# Mutations of a minibinder against an ACT domain-containing protein

A loop phenylalanine, set among methionines, a proline and aliphatic side chains, marked the binding site on this ACT domain-containing protein from Planctomycetia. All structures and binding outcomes described here were computed rather than measured.

Target sequence (possibly a single domain of the protein): MVQFSIFLANRVGKMMELVKWLDEQHVRIAALAVHEASDHAVVRVVTSNANVTRSVLTEQHLTFIESDILVVALDRDHTLSDMCRFVLSAELNIRFTYPLFGWEGGPAAIALAIDDPTMAGQILRRKEFRLLGEADMPSLPV

Starting 76-residue minibinder: NSFLYRLRFMSLEELRRVAREFFAEYPNGVLFGYTKEYVERALDEAEKARDEGREDEFFIKMTEIVNALIMLILAQ

The predicted pose of the binder on its target:
């Protein structure tokens, strides 16, 4: 899955505009996390359509980077604690995690930013965790 | 998981109630720095931002509260 890290330097109102622009394109913001520093903010998003998201961010002249992350579905037999234990026991470093907002009827899921997403993905699949892709995330209704 | 999905659409007052009920059941609940103090501070800061008309700050704080509550609930 693609995570967008968007850099906002004292641009009040840009956050709400970004949400509006993606909604107008029927792109679901599946996860959103904000890290504020003294002179800027970093906004991390995972969306239902990375290609459209990239086009929106570029058209609006926002500074951003793309990262490969995992979106991991959780359930009774595939817990947050187990996920963390399996990837840490393989000596992978978790950079950060944040939850998906989800959609009605959707699974509980988290975004996992980790050093080696390919290896983490293999480990978690061997433990029968479900990894979500864009095809699993519904767009916003037209 | 419709309860977790619904958190995104809750008002500040509803999220304060959810947080109160969660920490009544799990008074020492903590995950990745999401503590009772963190959630209570974020709720208070969101209220202040709303009262002062700071819409972006209110949106950010509401997002932080929702994310923290989802993570805390998933940890149980």

The binder met the target mainly through its fourth helix, assisted by its first. Each mutant was made from, and compared with, the best design so far, termed the reference. All mutations were in the binder.

## 1. Positions 8 and 59

Arg8 to Met with Phe59 to Leu underperformed in silico. Phe59, in helix 4, had lain against target Met15, Met16, Val19 and Leu32, whereas leucine reached only Met16. Residue 8 left target Phe101 for Met16. Poorer coverage of either hydrophobic patch could explain the decline.

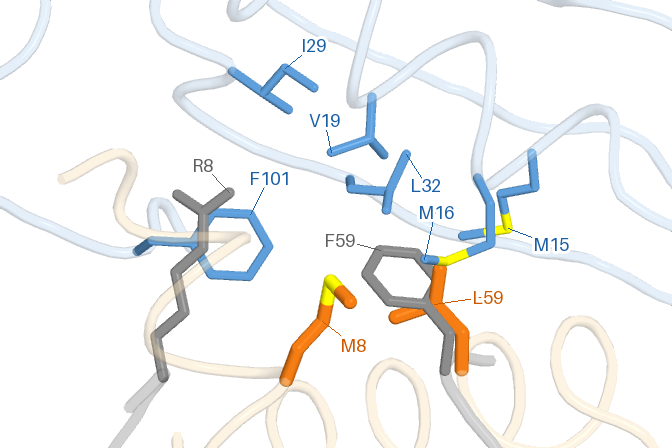
Phe59 to Leu and Arg8 to Met (old side chains gray, new orange), with target Met15, Met16 and Phe101 (blue). Each close-up shows one of several predicted models, with close polar atoms joined by dashes; the text counts only contacts that most of the models share.

## 2. Positions 5 and 74

Tyr5 to Leu with Leu74 to Arg was predicted to impair binding severely, and no reliable complex emerged. Tyr5 had rested on the target's Gly102–Glu104 loop, and binder Leu74 on the target's own Leu74, where a charge was plausibly unwelcome.

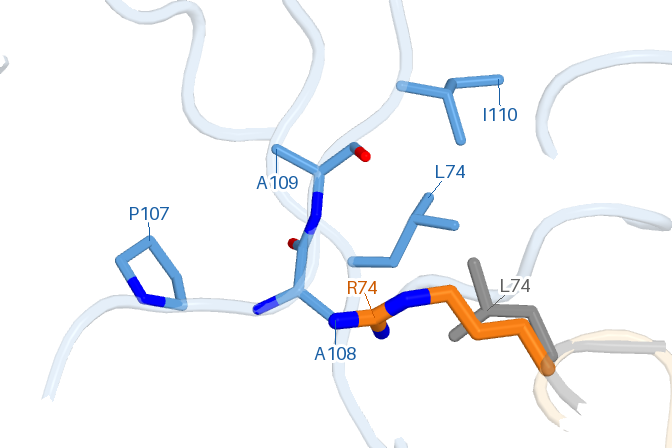
Leu74 to Arg, overlaid on the reference pose, with target Leu74 and Ile110.

## 3. Positions 59 and 70

Phe59 to Ile with Ile70 to Leu greatly underperformed in silico, leaving the binding mode uncertain. The pair removed the ring beside the target methionines and reshaped the side chain on target Pro99, so hydrophobicity alone appeared insufficient.

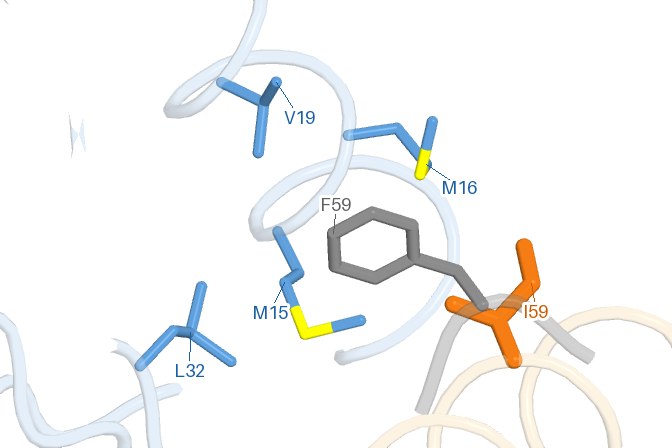
Phe59 to Ile with target Met15, Met16, Val19 and Leu32.

## 4. Positions 29 and 60

Gly29 to Ala with Ile60 to Val outperformed the reference in silico and replaced it. The shorter valine kept target Val34 and added Met15, perhaps letting helix 4 sit closer. Loop residue 29 made no persistent contact in either form. Elsewhere, binder Phe32 reached target Ile94, Asp56 reached target Met16, and Tyr34 hydrogen-bonded to the target's Thr97 backbone. Either mutation could have been responsible.

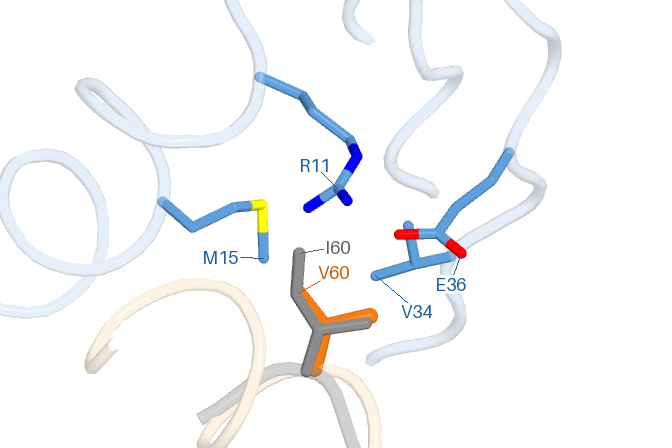
Ile60 to Val with target Met15 and Val34.

## 5. Positions 63 and 67

A large loss of binding was predicted for Thr63 to Phe with Asn67 to Trp, and the mutant could not be placed reliably. Thr63 had touched target Leu32, while Asn67 had hydrogen-bonded to that residue's backbone and contacted target Pro99. Bulky rings probably crowded this close approach.

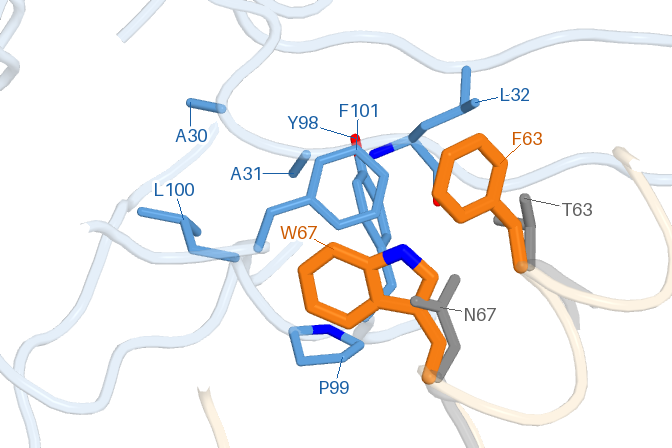
Thr63 to Phe and Asn67 to Trp, overlaid on the reference pose, with target Leu32 and Pro99.

## 6. Positions 4 and 34

Leu4 to Gln with Tyr34 to Gly underperformed heavily in silico, without a well-defined complex. Leu4 had only grazed target Ala108. Glycine may have loosened the binder loop that bonded to target Thr97.

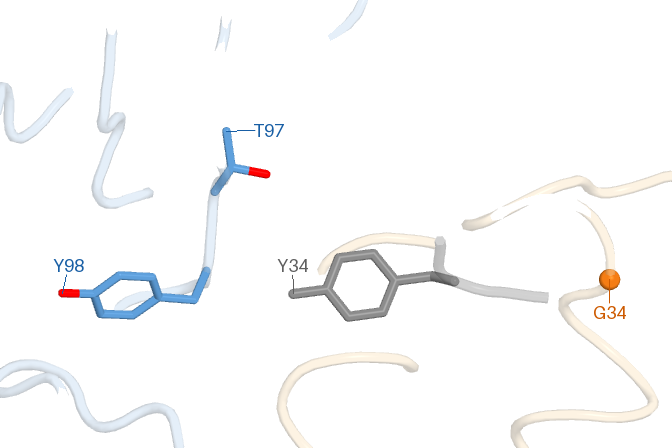
Tyr34 to Gly, overlaid on the reference pose, with target Thr97 and Tyr98.

## 7. Positions 8 and 67

Arg8 to Trp with Asn67 to Lys sharply impaired predicted binding. Tryptophan stayed on target Phe101 and added a hydrogen bond to its backbone. Lysine kept target Pro99 but lost the bond to Leu32, which may require a short amide. The contacts gained by binder Phe32, Tyr34 and Asp56 in mutant 4 also disappeared.

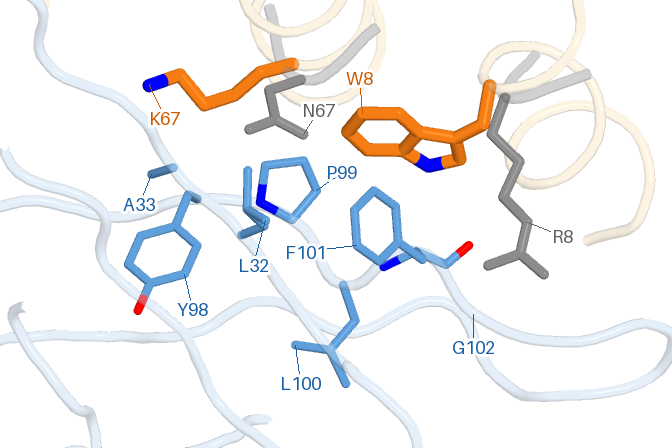
Asn67 to Lys and Arg8 to Trp with target Leu32, Pro99 and Phe101.

## 8. Positions 34 and 64

Tyr34 to Phe with Glu64 to Arg fell far below the reference in silico. Arginine turned a like-charge pairing with target Glu36 into a salt bridge and bonded to the target's Val34 backbone. However, binder Lys61 lost its own bridge to Glu36, residue 34 lost target Thr97, and Phe32 lost target Ile94. The contacts did not readily explain so large a drop.

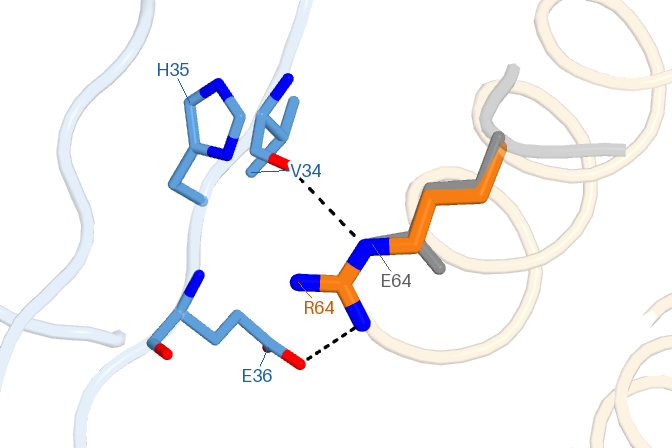
Glu64 to Arg with target Val34 and Glu36.

## 9. Positions 31 and 63

Leu31 to Val with Thr63 to Val was predicted to improve binding, and both were carried forward. Residue 31 still only brushed target Leu80. Val63 stayed on target Leu32, where exchanging a hydroxyl for a methyl plausibly suited the nonpolar surface. Binder Val66 gained target Phe101, and Asn1 a backbone hydrogen bond with target Gly106. The contacts lost in mutant 8 were lost here too, suggesting that they were dispensable.

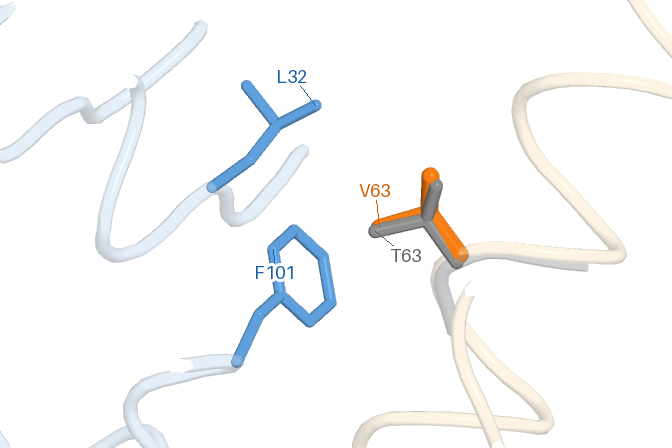
Thr63 to Val with target Leu32 and Phe101.

## 10. Positions 1 and 57

Asn1 to Ser with Glu57 to Met left predicted binding about unchanged, and the reference stood. Residue 1 moved its hydrogen bond from target Gly106 to Ala108. Residue 57 remained peripheral, skimming target Glu36 instead of Val12.

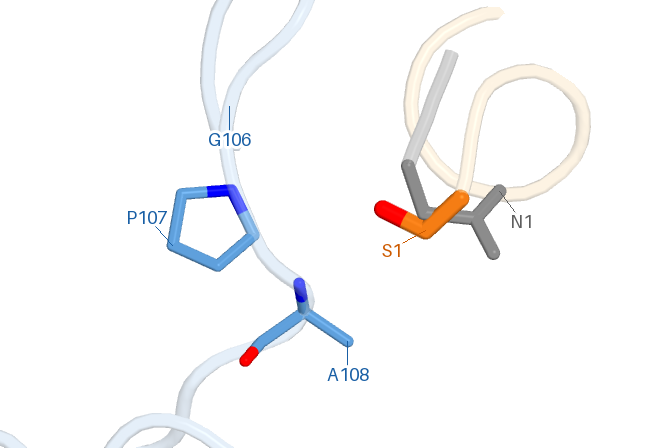
Asn1 to Ser with target Gly106, Pro107 and Ala108.

## 11. Positions 1 and 21

Asn1 to Ser with Glu21 to Asn roughly matched the reference in silico and was not retained. Serine still bonded to the target's Gly106 backbone, and residue 21, in helix 2, made no lasting contact.

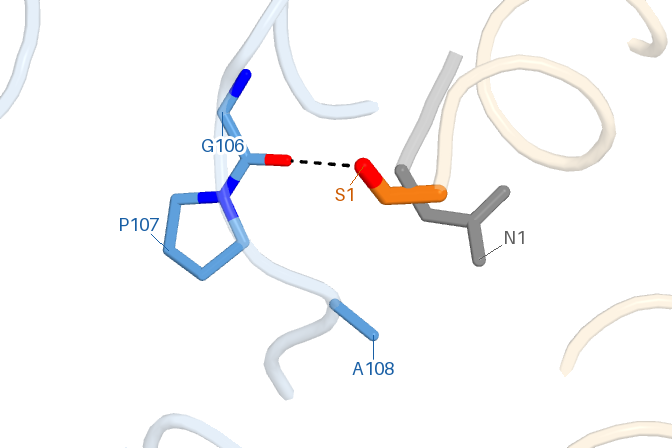
Asn1 to Ser beside target Gly106–Ala108.

## 12. Positions 32 and 74

Phe32 to Leu with Leu74 to Ile was predicted to impair binding. The Phe32 ring had covered target Leu80, Cys84 and Thr97, whereas leucine scarcely reached Thr97. Ile74 met target Ala108 instead of Leu74. Both changes probably reduced hydrophobic burial.

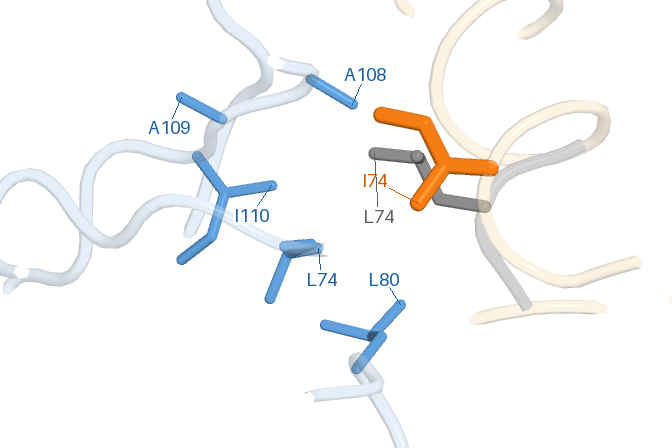
Leu74 to Ile with target Leu74 and Ala108.

## 13. Positions 4, 59 and 74

Leu4 to Asn, Phe59 to Leu and Leu74 to Ile together underperformed severely in silico, giving no trustworthy complex. Leu4 had been marginal, so disturbed packing around target Met15 and Leu74, as in mutants 1 and 12, seemed the likelier cause.

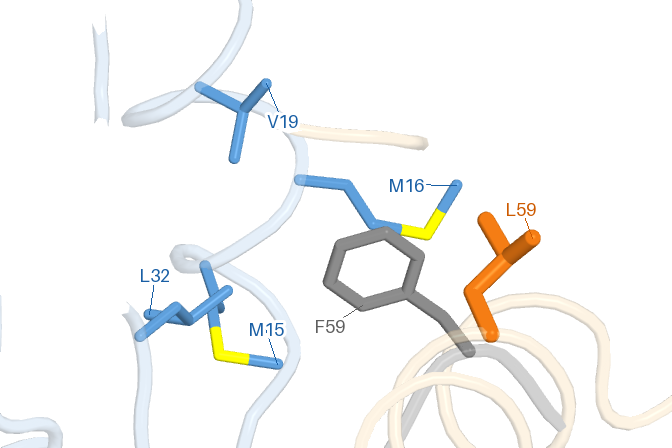
Phe59 to Leu, overlaid on the reference pose, with target Met15 and Met16.

## 14. Positions 1, 4 and 9

Asn1 to Ser, Leu4 to Ala and Phe9 to Arg improved predicted binding, giving a new reference. Ser1 rested on target Pro107 instead of bonding to Gly106, Ala4 lightly touched target Leu100 and Phe101, and residue 9 still lacked a stable contact. Binder Tyr5 traded packing on target Gly102 for a backbone hydrogen bond with Phe101, which Val63 now also touched. Binder Asp56 bonded to the target's Met16 backbone. Since earlier Ser1 mutants had been neutral, Ala4 or Arg9 may have helped helix 1 resettle.

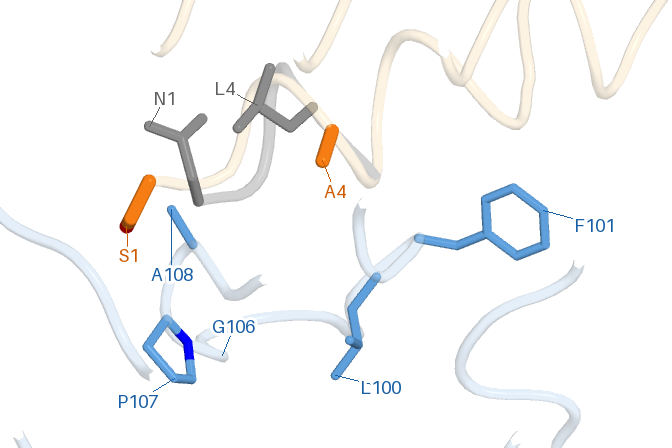
Asn1 to Ser and Leu4 to Ala with target Leu100, Phe101 and Pro107.

## 15. Positions 56 and 60

Asp56 to Gly with Val60 to Leu underperformed in silico. Glycine gave up the bond to target Met16 and most packing around Val12 and Gly13. Leu60 kept target Val34 but exchanged Met15 for Val12, and binder Phe59 also lost Met15, suggesting a displaced helix.

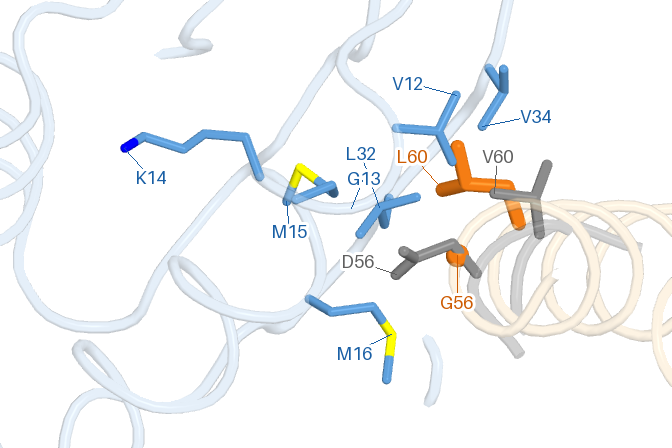
Asp56 to Gly and Val60 to Leu with target Val12, Met15 and Met16.

## 16. Positions 32, 70 and 74

Much weaker binding was predicted for Phe32 to Leu, Ile70 to Met and Leu74 to Lys, with no dependable placement. The original residues had contacted target Cys84/Ile94/Thr97, Pro99 and Leu74, respectively. Ring loss, added flexibility and charge could each have contributed.

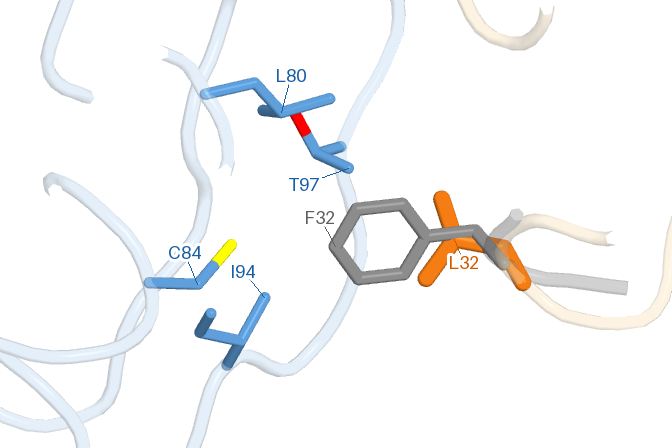
Phe32 to Leu, overlaid on the reference pose, with target Cys84, Ile94 and Thr97.

## 17. Positions 57 and 70

Glu57 to Pro with Ile70 to Leu greatly underperformed in silico, and its orientation was unresolved. Glu57 had hardly touched target Val12, but proline may have distorted helix 4. Leucine, also present in mutant 3, may have fitted target Pro99 poorly.

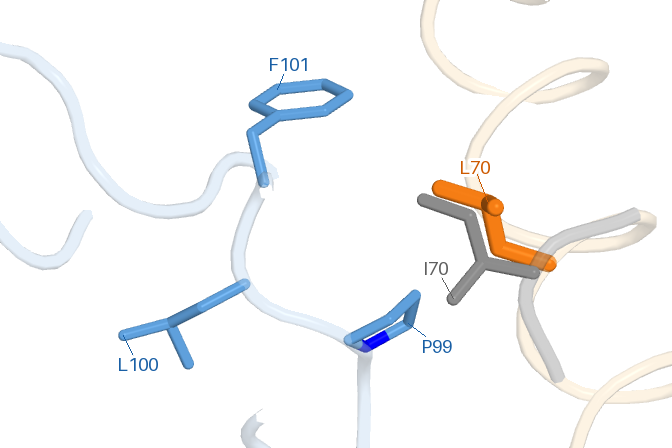
Ile70 to Leu with target Pro99 and Phe101.

## Final design and target preferences

Mutant 14 was the best design and far outperformed the start in silico, with a confidently modelled interface. It carried Ser1, Ala4, Arg9, Ala29, Val31, Val60 and Val63.

Final sequence: SSFAYRLRRMSLEELRRVAREFFAEYPNAVVFGYTKEYVERALDEAEKARDEGREDEFFVKMVEIVNALIMLILAQ

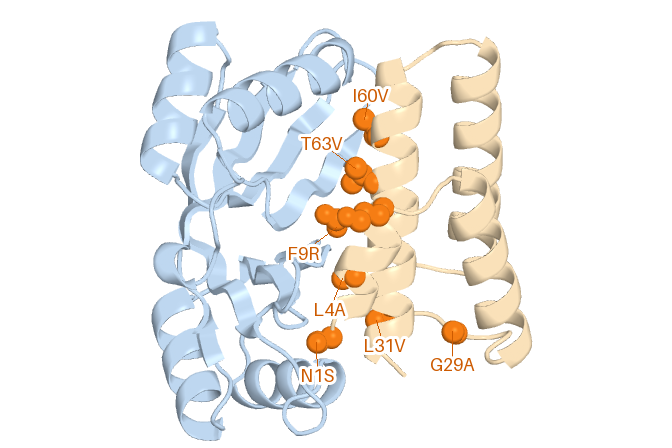
The final complex, with the target pale blue, the binder pale orange and mutated side chains as orange spheres.

The predictions favored a closely fitted hydrophobic face on helix 4, although no mutation was tested alone. This meant an aromatic Phe59 against target Met15, Met16, Val19 and Leu32, compact valines at 60 and 63, branched Ile70 on target Pro99, and Leu74 on its target namesake. Short polar Asp56 and Asn67 supplied hydrogen bonds to the target backbone. On the flanks, binder Tyr5 and Arg8 held the target's Phe101 loop, and aromatic Phe32 covered the patch around target Ile94.

The predictions disfavored mutants with aliphatic replacements at 32 or 59, bulky residues at 63 or 67, reshaped side chains at 70 or 74, positive charge at 74, or glycine or proline at the interface. A new salt bridge to target Glu36 did not ensure better predicted binding.